The starting design was an 87-residue minibinder with two helices, modelled against tRNA (guanine-N(7)-)-methyltransferase from Propionibacteriaceae. It leaned on the target mainly through its second helix. All the structures and binding effects here came from computation, not measurement.

Target: MSDNSRVHHAMADGAAGGRVGPGGTSSDPSGTSHSSVDPINGRRGVVSFVRRSPRMNESQRQALASHSSEYLVEVPHDRLSTSVRHGATMSWPQVFGRQAPLVAEIGSGVGDSLVAMAGARPSDNVIAFEVYLTAVASTMGKLARADVHNVRLVVADGGEGLRELVRPGELSELWTFFPDPWPKKRHHKRRLVQPGFAALVADRLAPGGLWRLATDWADYADQMREVLDAEPGLTNVYSDRPGGWAPRPDRPFTRFEKRGLDAGREVRDLAYRRVHPEGDGENG

Starting binder: DEEEIRRLEAELRRIDADYEANVAAAKAEFKADMDAAKGAGDKDLQNKIRGKHELRLFNIETRASRRQHPVGKRLKRAEDRLRRSQQ

Structure prediction before any mutation:
């Protein structure tokens, strides 16, 4: 298990040239509104990050000092990147100290959905992948204040986290809420939900396992549906509803989602289920 | 009590020295890796190295804080005991 007992007093004292936000430019543009470096620090947006690397406030530092040994799981990364190292598989039952259904969230942001949804499901083991370090620290504090103990946080890209840290068939459920929409056409290749990712998710879900998604970008919602409909390992749970859109789950309304609604954007939810293998492998 | 306080203060100094050494090593590796990536003209790698550096510093800070926290609590208790014995 990773040892995450260390807390940085102020990243503003850190290396001069290393003060860009987590994941640099490609991970931060519209992601600011999803797990914004400044929804963690309030409504300032990203203004303080331009002048230097995002800094943790005192509350975030205190959360790391007091709670990281329970909540933060350190995983091996490559030497030159934040990529998860190949062969870094984890035993999640050992990490949680129990055998239970495994649920994952990709892009947990400031943690409001994670805290509420994991707190309502204390019998599940919930892991969350997030690349923004201040978001991880804030989420940890929220988990502790809410007395939620069935969550572990992993600093990693979600696709790489699933690929390297989750075994085939190991997930009972995956949450992908408001992934970065990359609105410019030239950036659509950066979108998380692509055919290769859908195949990965299908492989990592147990038969009957559930994938819940949400976005407020209409063309990304259409793309998600097209990609997921084309994946033979998945089937739309709500294919009999208009457009195949799912009803909203018990996901709390967040400030991020409210901003989209106030701007007139409609939230589209999807739910897909891992199909059961055809035939049982004998004579079939 | 006074000997325990000195021992705990020495432990905090060791943790801080380890922290500073780890930060210095991280900065040296960052500079070397960045210089090589710039020499190769590889902007994508430069961005990756910046992100890894931030993660490495985060881990160094988190580990130091976890070591410091229990020692600092013990030091506070020892200092309180000594203060009470002088009243």

The binder's Leu45, Lys48, Ile49 and Lys52 gathered around the target loop from Asp78 to Ser81, and its Asp33 made a salt bridge to Arg79 in that loop. Further along, binder Leu55 rested on target His77, Thr82 and Val155, while Phe58 sat in a hydrophobic patch formed by target Met56, Leu64, Leu72 and Leu133. Every replacement below was in the binder and was compared with the working design, the best one up to that point.

Trial 1, valine 23 to glutamine with arginine 66 to aspartate, was a large predicted setback. Val23 had no stable contact, whereas Arg66 had touched target Ser69. The charge reversal was a plausible cause, but the variant could not be placed reliably and the replacements were not separated.

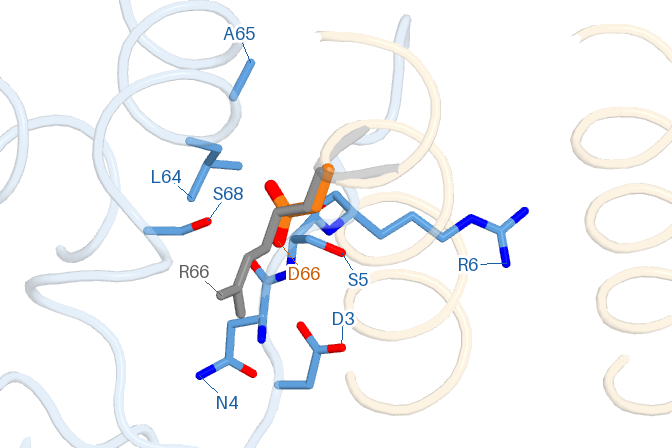
Arginine 66 to aspartate, overlaid on the earlier pose near target Leu64, Ala65 and Ser68, with the old side chain gray, the new one orange and target residues blue. The close-ups each come from a single predicted structure, whose polar contacts are dashed; a bond that most other predictions lack is treated as absent in the text.

After trial 2, lysine 27 to valine with lysine 48 to histidine, computed binding deteriorated sharply. Of the two lysines, only Lys48 had steadily touched the target, at Ser81. Histidine may have lacked the reach, though there was no trustworthy pose to check.

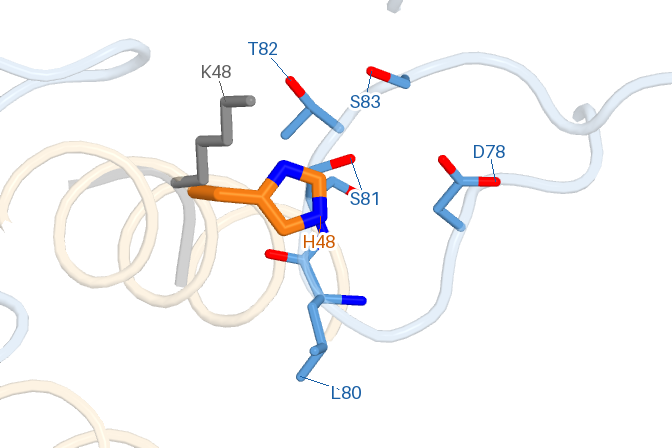
Lysine 48 to histidine, overlaid on the earlier pose beside target Leu80, Ser81 and Thr82.

Under trial 3, lysine 52 to histidine with threonine 62 to tryptophan, predicted binding was badly impaired. Lys52 had hydrogen-bonded to the backbone of target Asp78 and Arg79, and Thr62 had grazed target Leu64, Ser68 and Leu72. Lost hydrogen bonds or crowding by tryptophan could explain why no convincing complex emerged.

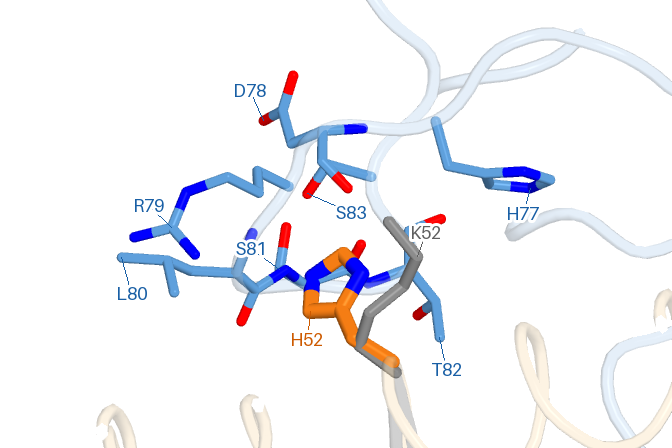
Lysine 52 to histidine, overlaid on the earlier pose along target His77 to Ser83.

Trial 4, arginine 63 to glutamate, rendered the binder less sticky in the model. A salt bridge to target Glu74 gave way to neighboring negative charges, which presumably repelled each other. The binder shifted and its Arg66 paired with Glu74 instead, without making up the loss. The start remained the working design.

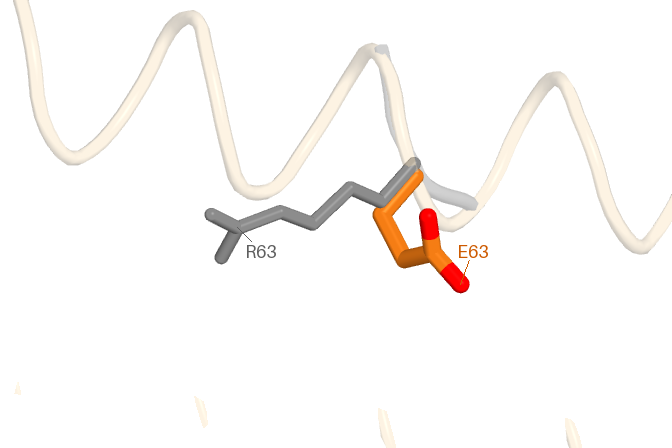
Arginine 63 to glutamate, with the old binder overlaid on the new pose and no target residue near enough to draw.

Trial 5 combined leucine 12 to isoleucine, glutamate 20 to leucine and glycine 72 to glutamate, and was predicted to favor binding. None of these positions had held a stable contact. Now Ile12 met target Val47 and Phe49, Leu20 met Val50, and Glu72 also reached Val47. In the shifted pose, binder Glu54 paired with target Arg55 and binder His69 touched target Ala65. Covering the greasy loop around Phe49 probably helped, though no single replacement could be credited. All three were kept.

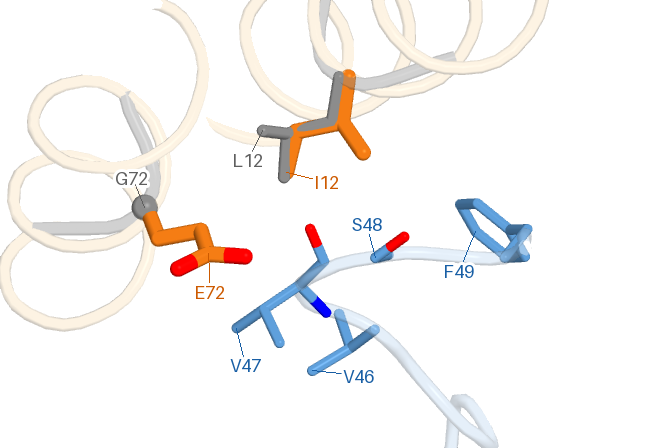
Leucine 12 to isoleucine and glycine 72 to glutamate near target Val46 to Phe49, with the old binder overlaid on the new pose.

Trial 6, glutamate 29 to threonine, lysine 52 to threonine and arginine 66 to aspartate, was a major computed setback. Glu29 had only brushed target Arg79, but Lys52 had hydrogen-bonded to target Asp78 and Arg66 to target Ser68. No dependable pose remained, perhaps because both long, positive hydrogen-bond donors went at once.

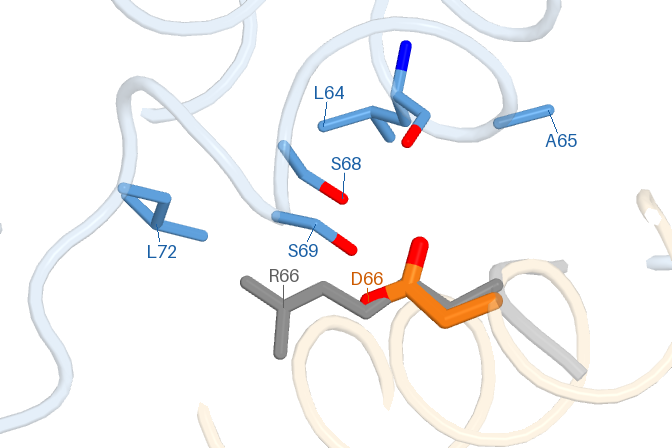
Arginine 66 to aspartate, overlaid on the earlier pose near target Ser68, Ser69 and Leu72.

After trial 7, glutamate 61 to leucine, predicted binding improved. Glu61 had lain against target Arg52, whereas Leu61 contacted target Ser53 and Leu64. The binder shifted, bringing its Ile12, Asp16 and Tyr19 onto target Val46, Ser48 and Phe49, respectively, while its Glu72 left Val47. A nonpolar side chain likely suited the edge of the hydrophobic patch better than a carboxylate, which is costly to remove from water. Leu61 joined the working design.

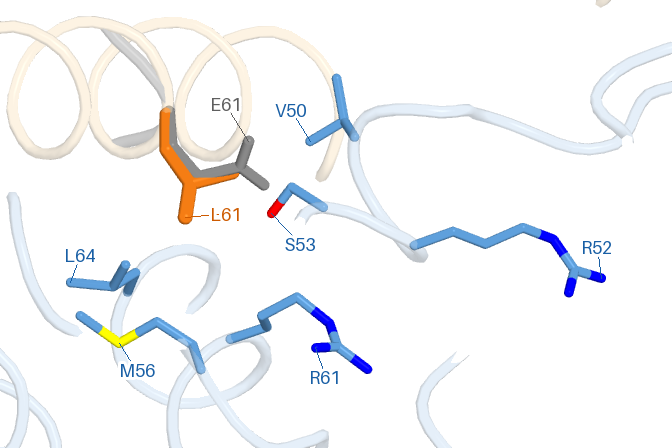
Glutamate 61 to leucine among target Val50, Arg52, Ser53, Met56 and Leu64.

Under trial 8, lysine 27 to alanine, leucine 45 to lysine and phenylalanine 58 to methionine, modelled binding was impaired. Position 27 stayed out of contact, and Lys45 lost the hold that leucine had on target Leu80. The binder adopted a different pose, with Met58 against target Arg163 rather than the hydrophobic patch. This suggested that Leu45, Phe58 or both had helped locate the helix.

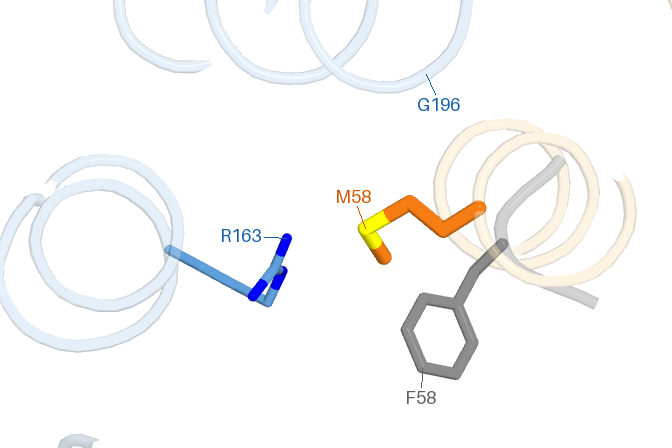
Phenylalanine 58 to methionine near target Arg163 and Gly196, with the old binder overlaid on the new pose.

Trial 9, leucine 20 to tryptophan, glutamate 29 to glutamine and arginine 66 to leucine, was predicted to make the binder less sticky. Position 20 moved from target Phe49 to Arg52, Gln29 gave up a salt bridge to target Arg79, and Leu66 touched target Ser68 without arginine's hydrogen bonds. As the pose shifted, binder Asp16 and Tyr19 also engaged target Arg52, but Asp16 left Ser48 and Phe49. The new contacts apparently did not repay those lost.

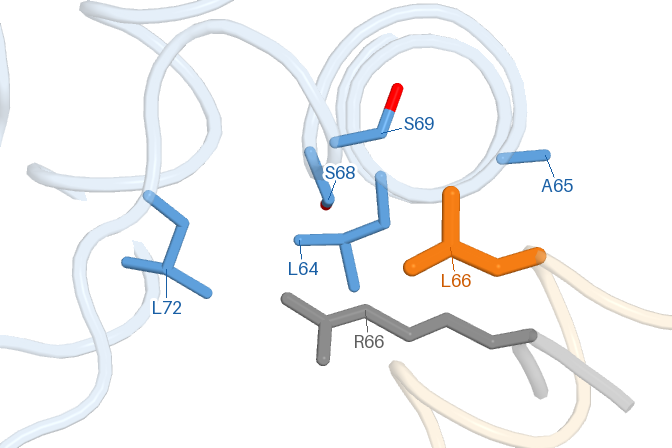
Arginine 66 to leucine beside target Ala65, Ser68 and Ser69.

Trial 10, lysine 52 to glutamine, disfavored binding in the calculation. Gln52 still lay against target Leu80 and Ser81 and also touched Arg79, but the hydrogen bond to the Asp78 backbone disappeared. Lysine's longer reach and charged tip probably served this loop better. The working design remained that of trial 7.

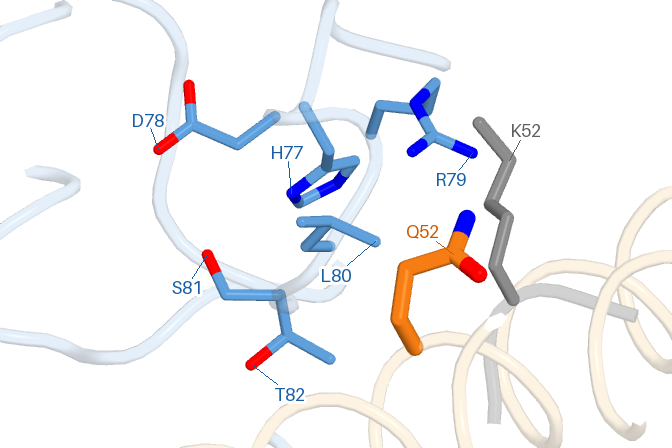
Lysine 52 to glutamine beside target Asp78, Arg79, Leu80 and Ser81.

Trial 11, lysine 52 to alanine with serine 65 to leucine, was a predicted improvement. Ala52 stayed against target Leu80 and Ser81 but lost the backbone hydrogen bond. Where Ser65 had touched only target Leu64 and Ala65, Leu65 also reached target Val50, Arg51 and Arg61. Elsewhere, binder Leu45 and Leu61 slipped off target Leu80 and Leu64, respectively. The broader packing at position 65 may have outweighed these losses, although neither replacement was tested alone. Both were carried forward.

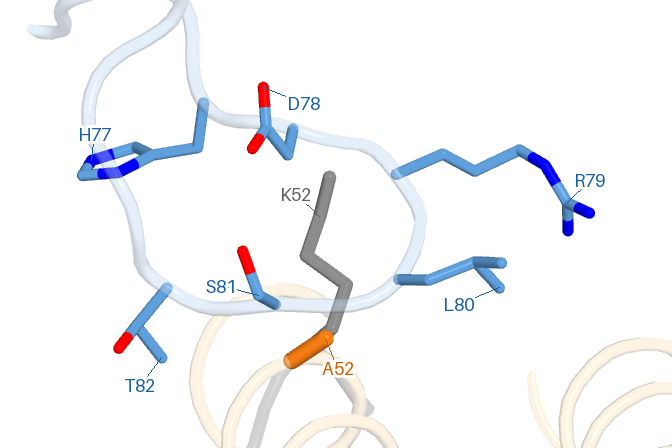
Lysine 52 to alanine along target His77 to Thr82.

After trial 12, alanine 52 to lysine with asparagine 59 to tyrosine, computed binding improved. The restored lysine hydrogen-bonded to the backbone of target Asp78 and Arg79, and Tyr59 lay against target Glu74, which asparagine had scarcely reached. Binder Leu45 regained target Leu80, and binder Arg66 formed a salt bridge to Glu74. Either replacement could have contributed, and both entered the working design.

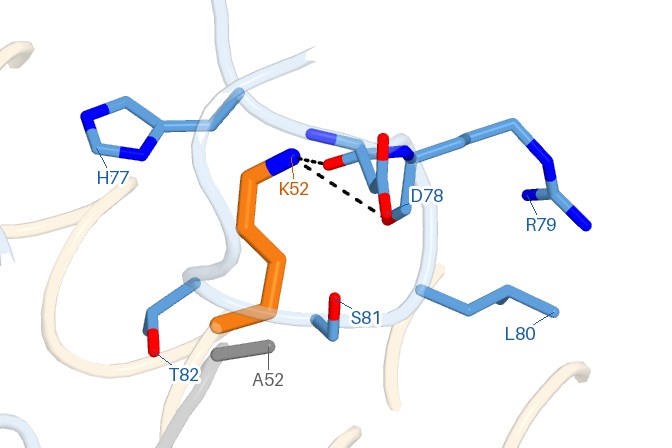
Alanine 52 to lysine beside target Asp78, Arg79, Leu80 and Ser81.

Under trial 13, arginine 50 to phenylalanine with glutamate 72 to tryptophan, predicted binding was roughly preserved. Binder position 50 made no lasting contact either way. Trp72 traded a salt bridge with target Arg51 for packing against Val46 and Arg51, seemingly an even exchange amid small adjustments elsewhere. Neither replacement was kept.

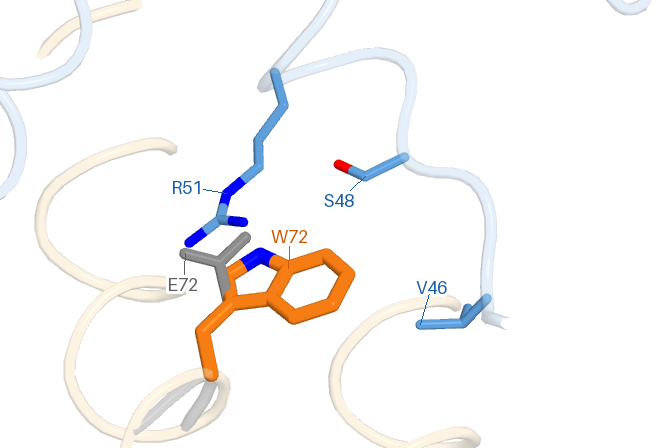
Glutamate 72 to tryptophan near target Val46, Ser48 and Arg51, with the old binder overlaid on the new pose.

Trial 14, leucine 55 to threonine with arginine 66 to asparagine, left the modelled binder less sticky. The smaller Thr55 only skimmed target His77, Thr82 and Val155, where leucine had packed. Asn66 kept a hydrogen bond to target Ser68 but lost the salt bridge to Glu74. Both losses may have mattered, and a new contact between binder Tyr59 and target Leu72 did not compensate.

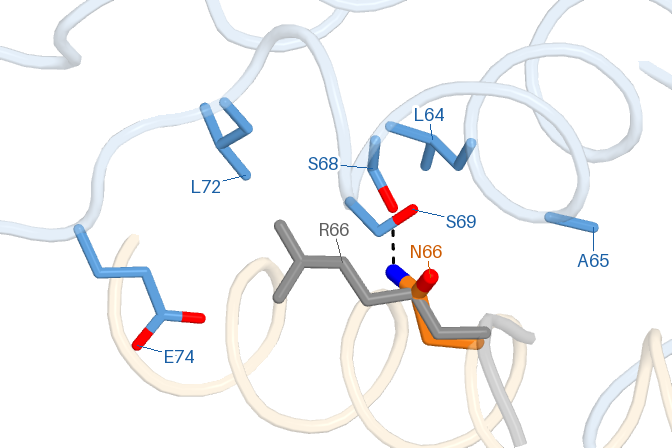
Arginine 66 to asparagine near target Ser68, Ser69, Leu72 and Glu74.

The best design overall was that of trial 12, with a confidently modelled interface and far better predicted binding than the start. It differed from the start by Ile12, Leu20, Tyr59, Leu61, Leu65 and Glu72.

Final binder: DEEEIRRLEAEIRRIDADYLANVAAAKAEFKADMDAAKGAGDKDLQNKIRGKHELRLFYILTRALRRQHPVEKRLKRAEDRLRRSQQ

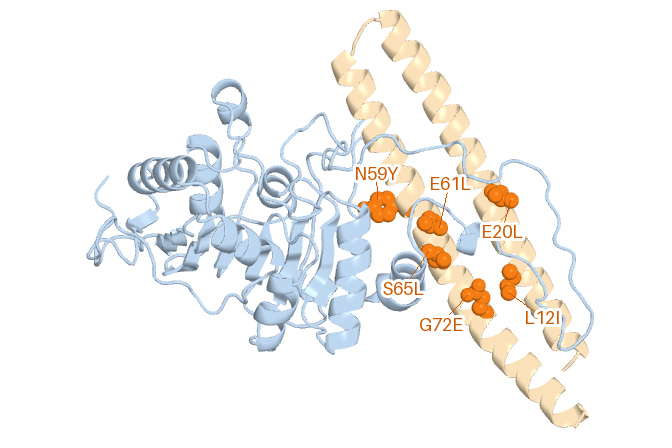
The whole final complex, with the target pale blue, the binder pale orange and the side chains that differ from the start as orange spheres.

Against this target, the predictions favored a largely nonpolar face along the binder's second helix: Leu45 and Ile49 on target Leu80, Leu55 against target Val155, Phe58 in the hydrophobic patch, and leucines at 61 and 65 near target Val50. They also favored bringing the first helix onto target Val46 to Val50, with Ile12, Tyr19 and Leu20 packing and Asp16 hydrogen-bonding to the backbone.

Around that core, the preferred design set binder Lys52 against the backbone of target Asp78 and Arg79, and binder Tyr59, Arg63 and Arg66 around target Glu74. Its acidic residues at 9, 29, 33, 54 and 72 faced target arginines. Leu61, Arg63 and Lys52 had the cleanest support, from single replacements. The predictions argued against an acid facing target Glu74 or glutamine at binder position 52 and, less directly, against replacing Arg66 or giving up nonpolar bulk at binder positions 45, 55 and 58.